# Designing a minibinder against a Microbulbifer NUDIX hydrolase

A glycine, the one amino acid without a side chain, sits among leucines and isoleucines on the helical surface of this target, a NUDIX hydrolase from Microbulbifer. The starting binder lays two helices across that surface and the neighboring loops. All structures and binding outcomes here are computed, not measured.

Target sequence: MQVYTLVYDLNQRVLISKKKVQNRWWGGSLSKSASRVNQAGQWALPGGGQERGESYEDAARREFLEETGVCLKNFEGGKEGLNILSNRKYTLIGFRLLPSELENIEKEINRLLSPSNIDALKPTGYRDIKDWELAEVKIVHKTTVISWLGQRQAISPVLDEVVPLSVGRYSQDIDWYLEMALEIKRNKYI

Starting binder: MKLTKKEKIQIVNEIYSELQSKVHSKLLYYATSDDGDDKLREYFYLGDKLTKLYDDAIEEILK

Modelled complex:
């Protein structure tokens, strides 16, 4: 099961993320060469594969922690998740934070994701990032998520002197991204 | 005088970015509409179709 994490507030705002094009920091260590990030250069939500014996809620918190360094259990609203949308392959889990908490994690995640931390090999802040897939995060109004996810980004043709073939060609996931973005727009509890 | 592969890719990136900017504007416009969901679906898929054309153009330049 692929699990996506939506962190939102009471002001109808949500946190989205932009993927790096390539990354060397996987599993808490620096690899010798870069590899292409899934959805390279595109806007997305944090997420990943559910582990064996893991609830969807626990998977959503773990993926968010691994990619952003933020432990959602440190926030009252992060202690219980809302199942927003599910199908046979994908699940979207939401965590509602206070508006000030959402603003604070946006700042701290973006500070932690700063390129200056790569020389230290230890992202600072709440926790060490295990998979440094993200370039940045951004708070947006819930109704605009579809425009951010729908705006495909051209990526630089230079990637270790090799031009990647795709910006993230139409994937089997496109229908899920559309339905997820529409549900975020329409859902009365977000 | 011929365009280099790098120059061709730059031009294609610029054209693609302009096309996607127009798609984004439509998605943003209909996102605030009560009855916009069908239009949102159409423009979302149009953005994806334009990306397929972009990827094909890049593949051709790199041959």
């Amino acid at each position: 099961m692929q699990v996506y994490t939506l962190v939102y507030d009471l002001n109808q705002r949500v946190l989205i993320s932009k993927k790096k094009v390539q990354n060397r920091w996987w599993g808490g260590s620096l690899s010798k060469s870069a590899s292409r990030v899934n959805q390279a250069g595109q806007w997305a939500l944090p997420g990943g594969g559910q582990e064996r014996g893991e609830s969807y809620e626990d998977a959503a918190r773990r993926e968010f922690l691994e990619e952003t360094g933020v432990c959602l259990k440190n926030f009252e609203g992060g202690k219980e998740g809302l199942n927003i949308l599910s199908n046979r392959k994908y699940t979207l889990i939401g965590f509602r934070l206070l508006p000030s908490e959402l603003e604070n994690i946006e700042k701290e995640i973006n500070r932690l994701l700063s390129p200056s931390n790569i020389d230290a090999l230890k992202p600072t802040g709440y926790r060490d990032i295990k998979d440094w897939e993200l370039a940045e995060v951004k708070i947006v109004h819930k109704t605009t998520v579809i425009s951010w996810l729908g705006q495909r980004q051209a990526i630089s043709p230079v990637l270790d002197e090799v031009v990647p073939l795709s910006v993230g060609r139409y994937s089997q996931d496109i229908d899920w991204y559309l339905e997820m973005a529409l549900e975020i727009k329409r859902n009365k509890y977000i | 005088m011929k365009l280099t592969k790098k120059e061709k890719i730059q031009i294609v990136n610029e054209i693609y970015s302009e096309l996607q900017s127009k798609v984004h504007s439509k998605l943003l416009y209909y996102a605030t509409s009560d009855d916009g969901d069908d239009k949102l679906r159409e423009y979302f898929y149009l953005g994806d179709k334009l990306t397929k054309l972009y990827d094909d153009a890049i593949e051709e330049i790199l041959k």

The binder has 63 residues, so any higher residue number belongs to the target. Each design is made from, and compared with, the best one so far, called the parent.

## The hydrophobic patch around Gly150

The first design is S33I+F44W. The binder's Ser33 grazes the target's Lys185, while Phe44 rests against Ile146, Leu149, Gly150, Ile174, Tyr177 and Leu178. Predicted binding is essentially unchanged, and the parent stays. Ile33 finds no steady partner, and Trp44 meets the same residues as phenylalanine, suggesting room for either ring.

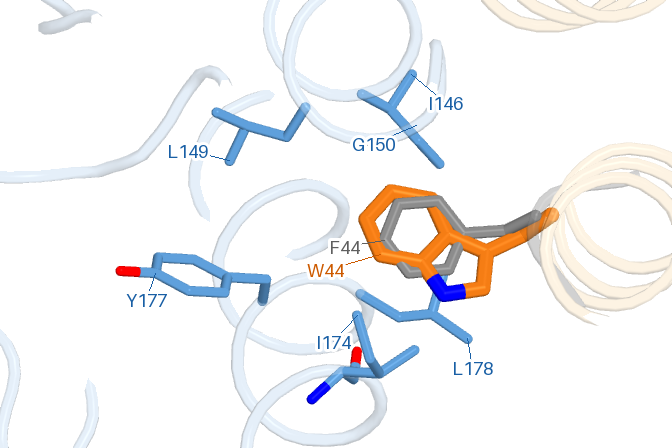
F44W beside target Ile146, Leu149, Gly150, Ile174, Tyr177 and Leu178, with the old side chain gray, the new one orange and target residues blue. Dashes in these pictures mark polar contacts in a single prediction; the description keeps to bonds found in a majority of the models.

L28E+Y30V+F44V+K52I alters the same ring, along with Leu28 on Thr144 and Ser147, Tyr30 at the edge of Lys185, and Lys52 on Tyr170. Computed binding goes down sharply, and no reliable placement emerges. Valine is probably too small to cover the patch, though the other substitutions may contribute.

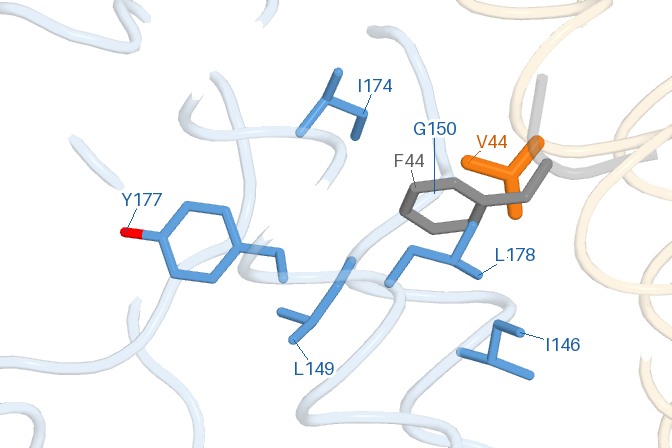
F44V with target Ile146, Leu149, Gly150, Ile174, Tyr177 and Leu178.

In L27F+Y45W, the outgoing Leu27 lies against Ser147 and Gly150, and Tyr45 touches Ile174 and Leu178 while hydrogen bonding to Asp175. The design ranks much worse. Phe27 reaches Ile146, Gly150 and Leu178, but Trp45 has no lasting contact. Contacts shift elsewhere too, so the larger rings may displace the binder.

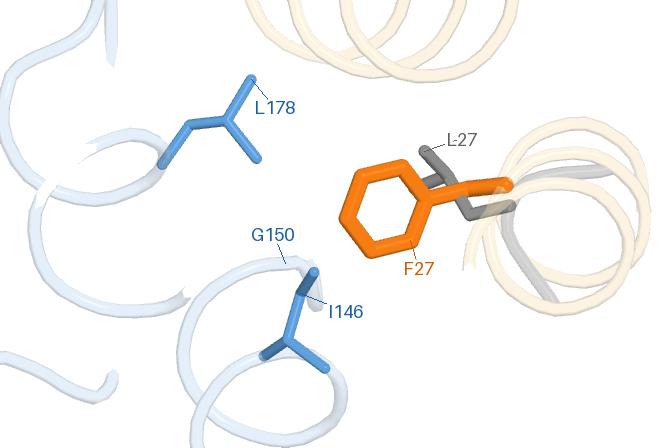
L27F near target Ile146, Gly150 and Leu178, with the old binder laid onto the new pose.

K22E+F44W+D48V+K52Q combines the tryptophan with changes at Lys22, which has no steady target contact, Asp48, on Tyr170 and Ile174, and Lys52, on Tyr170. It is a better predicted binder and becomes the parent. Trp44 now hydrogen bonds to the backbone of Ile174, and Val48 offers that residue a nonpolar neighbor in place of a charge. Glu22 stays off the target, and Gln52 brushes Arg169 and Tyr170. Since F44W brought no gain alongside S33I, the improvement cannot be assigned to tryptophan alone.

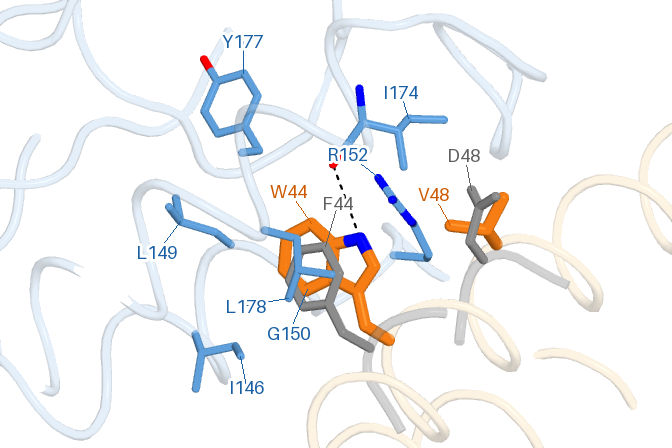
F44W and D48V among target Ile146, Leu149, Gly150, Arg152, Ile174, Tyr177 and Leu178.

## The charged rims and their neighbors

Next comes L27I+A31V+D37L+L40V. Leu27 sits by Gly150, and Ala31 skims Thr143, Ile146 and Lys185. Asp37 forms salt bridges with Lys185 and Arg186, while Leu40 contacts Ile146, Leu182 and Lys185. Predicted binding is greatly reduced. Val31 meets Ile146 and Leu37 meets Leu182, but the salt bridges vanish, Ile27 loses its hold and Val40 hardly reaches Ile146. Lost charge pairing and shorter reach are both plausible causes.

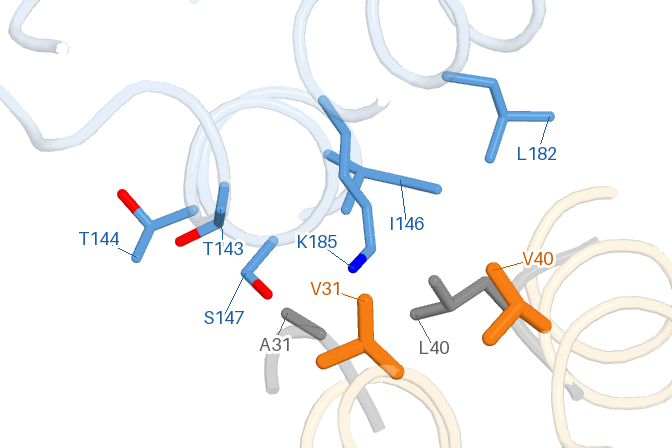
L40V and A31V with target Thr143, Thr144, Ile146, Ser147, Leu182 and Lys185.

R41E+D55L changes charges at separate sites. Arg41 lies along Leu178 and Leu182 and pairs with Glu179, but is also close to the positive Arg186. Asp55 hydrogen bonds to Ser166. Computed binding goes up, and both substitutions are carried forward. Glu41 only grazes Leu178, whereas Leu55 settles against Leu165 and Arg169, and Ile58 gains contact with Pro157 and Leu165. Relief of repulsion, added nonpolar packing or both could explain the gain.

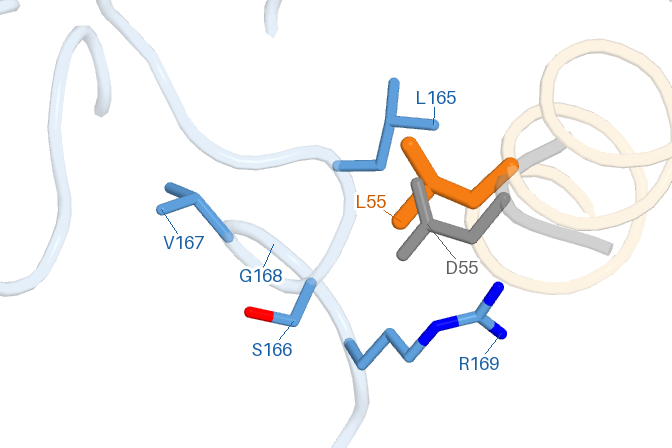
D55L beside the target loop from Leu165 to Arg169.

L27I+L62I exchanges leucines for their isomer. In this parent, Leu27 touches Ile146, Ser147 and Gly150, and Leu62 touches Pro157. The design is predicted to bind more weakly. Ile27 no longer reaches Gly150, Ile62 leaves the target, and the binder's His24 loses its hydrogen bond to the Ser147 backbone. Isoleucine branches closer to the main chain, so shape probably matters even when hydrophobicity is preserved.

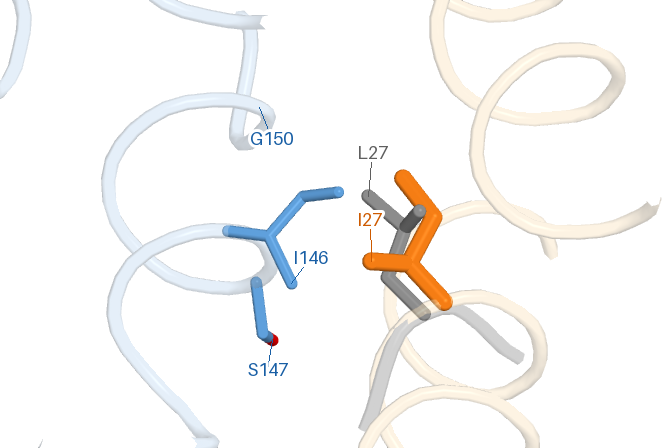
L27I against target Ile146, Ser147 and Gly150.

E41D+Y45F+Q52F+D56F involves light contacts, Glu41 with Leu178 and Gln52 with Tyr170, as well as the Tyr45 hydrogen bond to Asp175 and an Asp56 salt bridge to Arg169. This is a far poorer predicted binder. Asp41 remains peripheral, Phe45 touches Asp175 and Leu178, Phe52 meets Arg169 and Tyr170, and Phe56 contacts nothing steadily. The new packing apparently cannot replace the lost polar interactions, which include the Trp44 hydrogen bond.

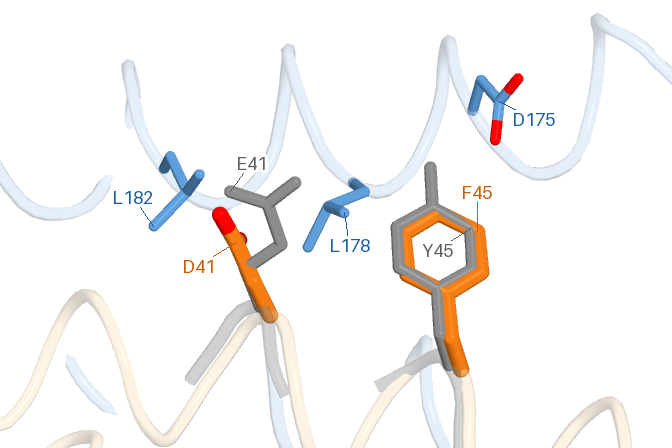
Y45F and E41D near target Asp175, Leu178 and Leu182.

## Ser147 to Arg152 and the adjoining patch

H24D+W44I replaces His24, which hydrogen bonds to Gln151 and the Ser147 backbone, and Trp44, which spans the hydrophobic patch. Computed binding falls steeply, leaving no dependable model of the complex. As with valine earlier, a smaller aliphatic residue may leave the patch underfilled, but the loss of histidine could matter as much.

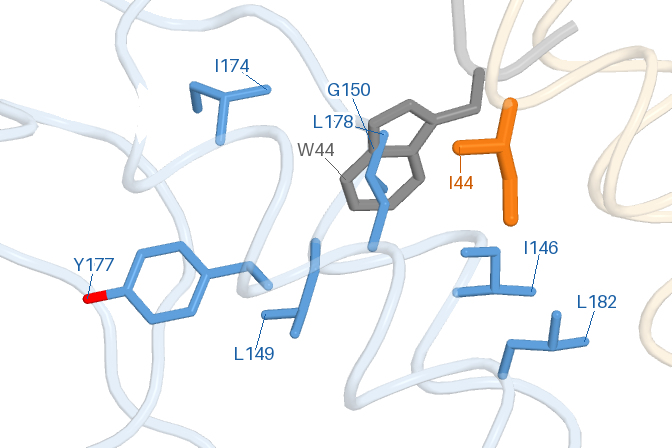
W44I with target Ile146, Leu149, Gly150, Ile174, Tyr177, Leu178 and Leu182.

H24Q+L27Y+V48L+Q52M keeps the tryptophan while changing the same histidine, Leu27 beside Gly150, and Val48 and Gln52, which both lie by Tyr170 in this parent. It ranks far worse, and its position on the target is uncertain. Glutamine may miss the hydrogen bond geometry of histidine, or tyrosine may crowd the leucine's space, but there are no trustworthy contacts to decide.

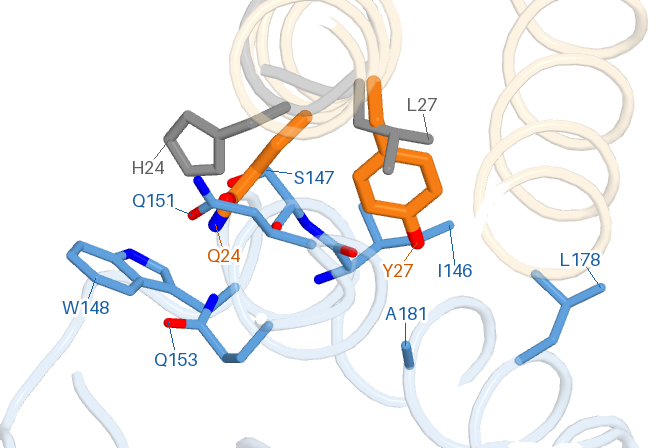
H24Q and L27Y near target Ile146, Ser147, Trp148, Gln151 and Leu178, with the variant laid onto the earlier design's pose.

In G47F+Q52S, the original Gly47 is just within reach of Arg152, and Gln52 of Tyr170. Predicted binding is reduced. Phe47 contacts Gly150, Gln151 and Arg152, and Ser52 hydrogen bonds to Arg169, yet His24 loses its bond to Gln151 and the binder's Gln20 stops packing against Arg152. The added ring seems to compete with existing contacts.

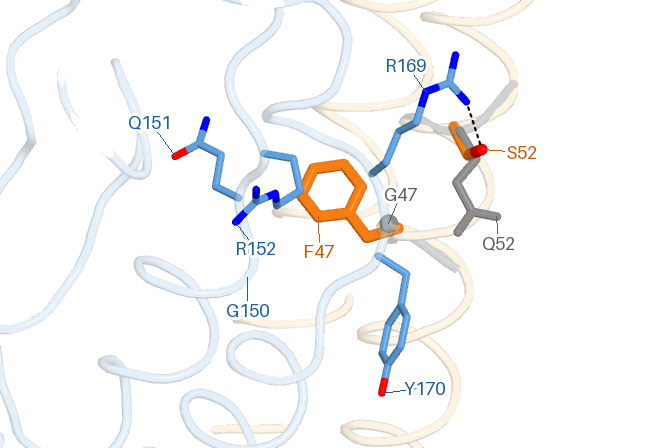
G47F and Q52S with target Gly150, Gln151, Arg152, Arg169 and Tyr170.

## The loop from Ala154 to Arg169 and the flanking helices

L40A+L55Y shrinks Leu40, which contacts Ile146, Leu182 and Lys185, and enlarges Leu55, which contacts Leu165 and Arg169. The result is a poorer predicted binder. Tyr55 lies along Leu165, Val167 and Gly168, but Ala40 scarcely meets Ile146 and Trp44 loses its hydrogen bond. Together with the earlier valine, this suggests that position 40 needs leucine's reach, although neither change is tested alone.

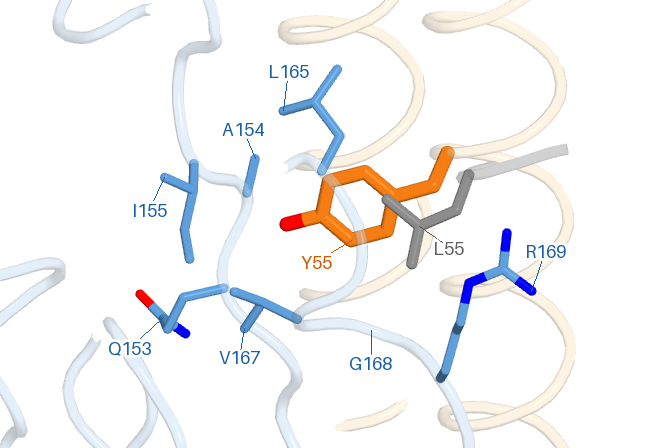
L55Y beside target Ala154, Ile155, Leu165, Val167, Gly168 and Arg169.

N13H+I58F replaces Asn13, hydrogen bonded to Ser156, and Ile58, resting on Pro157 and Leu165. The design ranks about level with the parent and is not adopted. His13 lies against Ala154, Ser156 and Pro157, while Phe58 keeps only Pro157. Gains and losses may cancel along this edge.

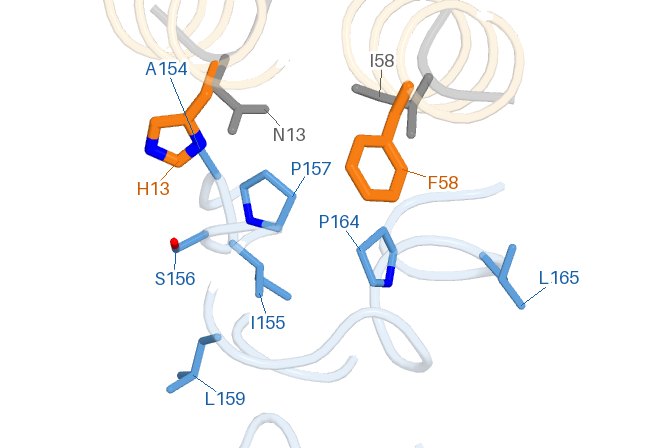
N13H and I58F near target Ala154, Ser156, Pro157 and Leu165.

A31G+T51P removes the methyl group of Ala31, which skims Thr143, Ile146 and Lys185, and replaces Thr51, which touches Gly168. Computed binding goes down. The backbone of binder residues 30 and 33 gains hydrogen bonds to Lys185, and Pro51 meets Arg152, Gln153 and Ala154, but His24 loses its bond to Ser147. Proline lacks the amide hydrogen a helix relies on and may distort the second helix.

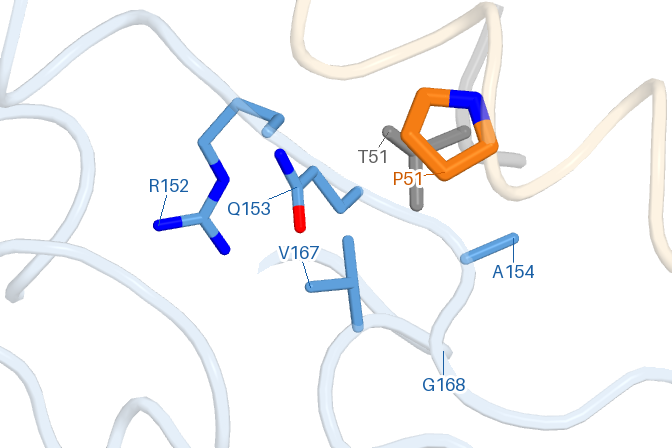
T51P with target Arg152, Gln153, Ala154, Val167 and Gly168.

L27F+D37Q+L55Y+L62Q changes the leucines on Gly150, Leu165 and Pro157, respectively, and neutralizes Asp37, the partner of Lys185 and Arg186. It is predicted to bind much more weakly, with no convincing arrangement on the target. Crowding at position 27 and lost salt bridges would fit earlier results, but the causes cannot be separated.

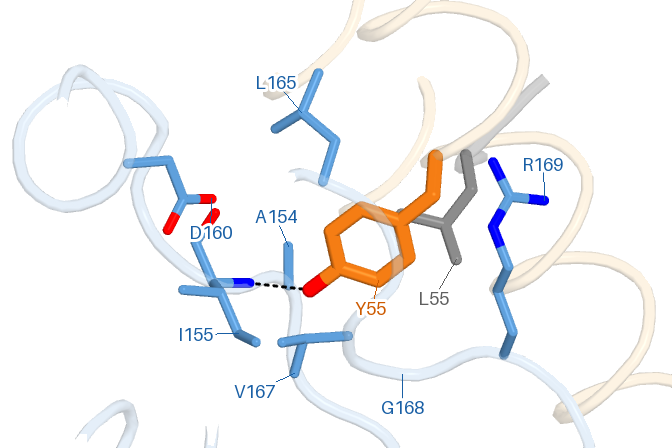
L55Y near target Ala154, Ile155, Leu165, Val167, Gly168 and Arg169.

## The end of the binder's first helix

A31G+L50Y again trims Ala31 beside Thr143, Ile146 and Lys185, this time with a change at Leu50, which has no steady target contact. Predicted binding is improved, making this the new parent. The backbone of Tyr30, Gly31 and Ser33 hydrogen bonds to Lys185, while Tyr50 stays clear of the target. Glycine may help the end of the helix present its carbonyls to the lysine. That would point to proline as the earlier liability, though an indirect benefit from Tyr50 remains possible.

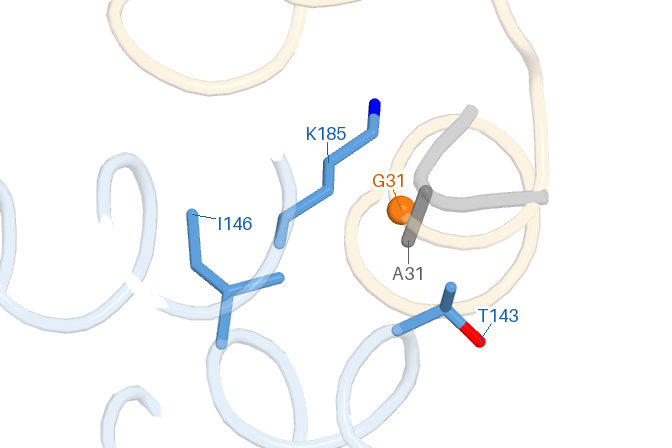
A31G beside target Thr143, Ile146 and Lys185.

L28F+L62S alters Leu28, which lies on Thr144 and Ser147, and Leu62, now only brushing Val162. Computed binding holds about steady, so the parent is retained. Phe28 keeps Thr144, the binder's Thr32 gains Thr143, and Ser62 has no lasting contact. Both positions appear to tolerate some change.

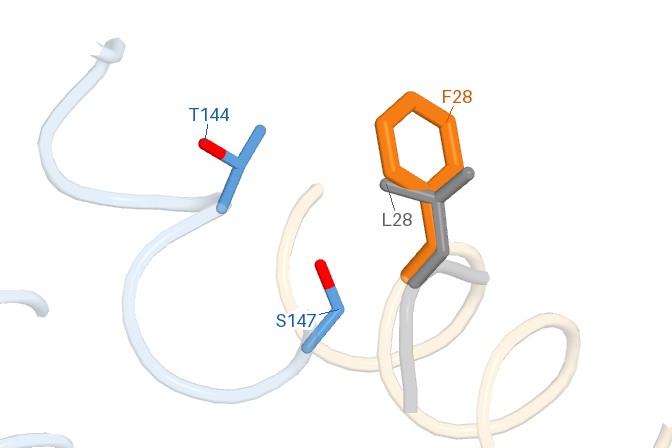
L28F against target Thr144 and Ser147.

## What the target asks of a binder

The best design carries K22E+A31G+R41E+F44W+D48V+L50Y+K52Q+D55L. It ranks far better than the start, and its interface is modelled with confidence.

Final binder: MKLTKKEKIQIVNEIYSELQSEVHSKLLYYGTSDDGDDKLEEYWYLGVKYTQLYLDAIEEILK

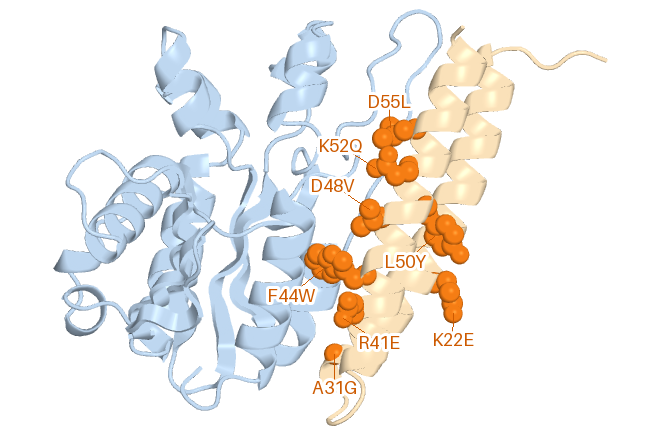
The whole final complex, with the target pale blue, the binder pale orange and side chains that differ from the start shown as orange spheres.

The predictions favor a large aromatic residue at binder position 44, covering the target's patch around Gly150, with tryptophan also able to hydrogen bond to the Ile174 backbone. They favor leucines at 27 and 40 beside it, and another at 55 against Leu165.

Around this core, the favored polar partners are His24 for Ser147 and Gln151, Tyr45 for Asp175, Asp37 for Lys185 and Arg186, and acidic residues at 56 and 59 for Arg169. The best design also has glutamate rather than arginine at 41, and glycine at 31, where the backbone meets Lys185.

Because the substitutions come in groups, each preference is an inference. The predictions argue against small aliphatic residues at 44, shorter side chains at 40, isoleucine or aromatic rings at 27, bulk at 47, proline within the second helix, and trading established hydrogen bonds or salt bridges for extra hydrophobic surface.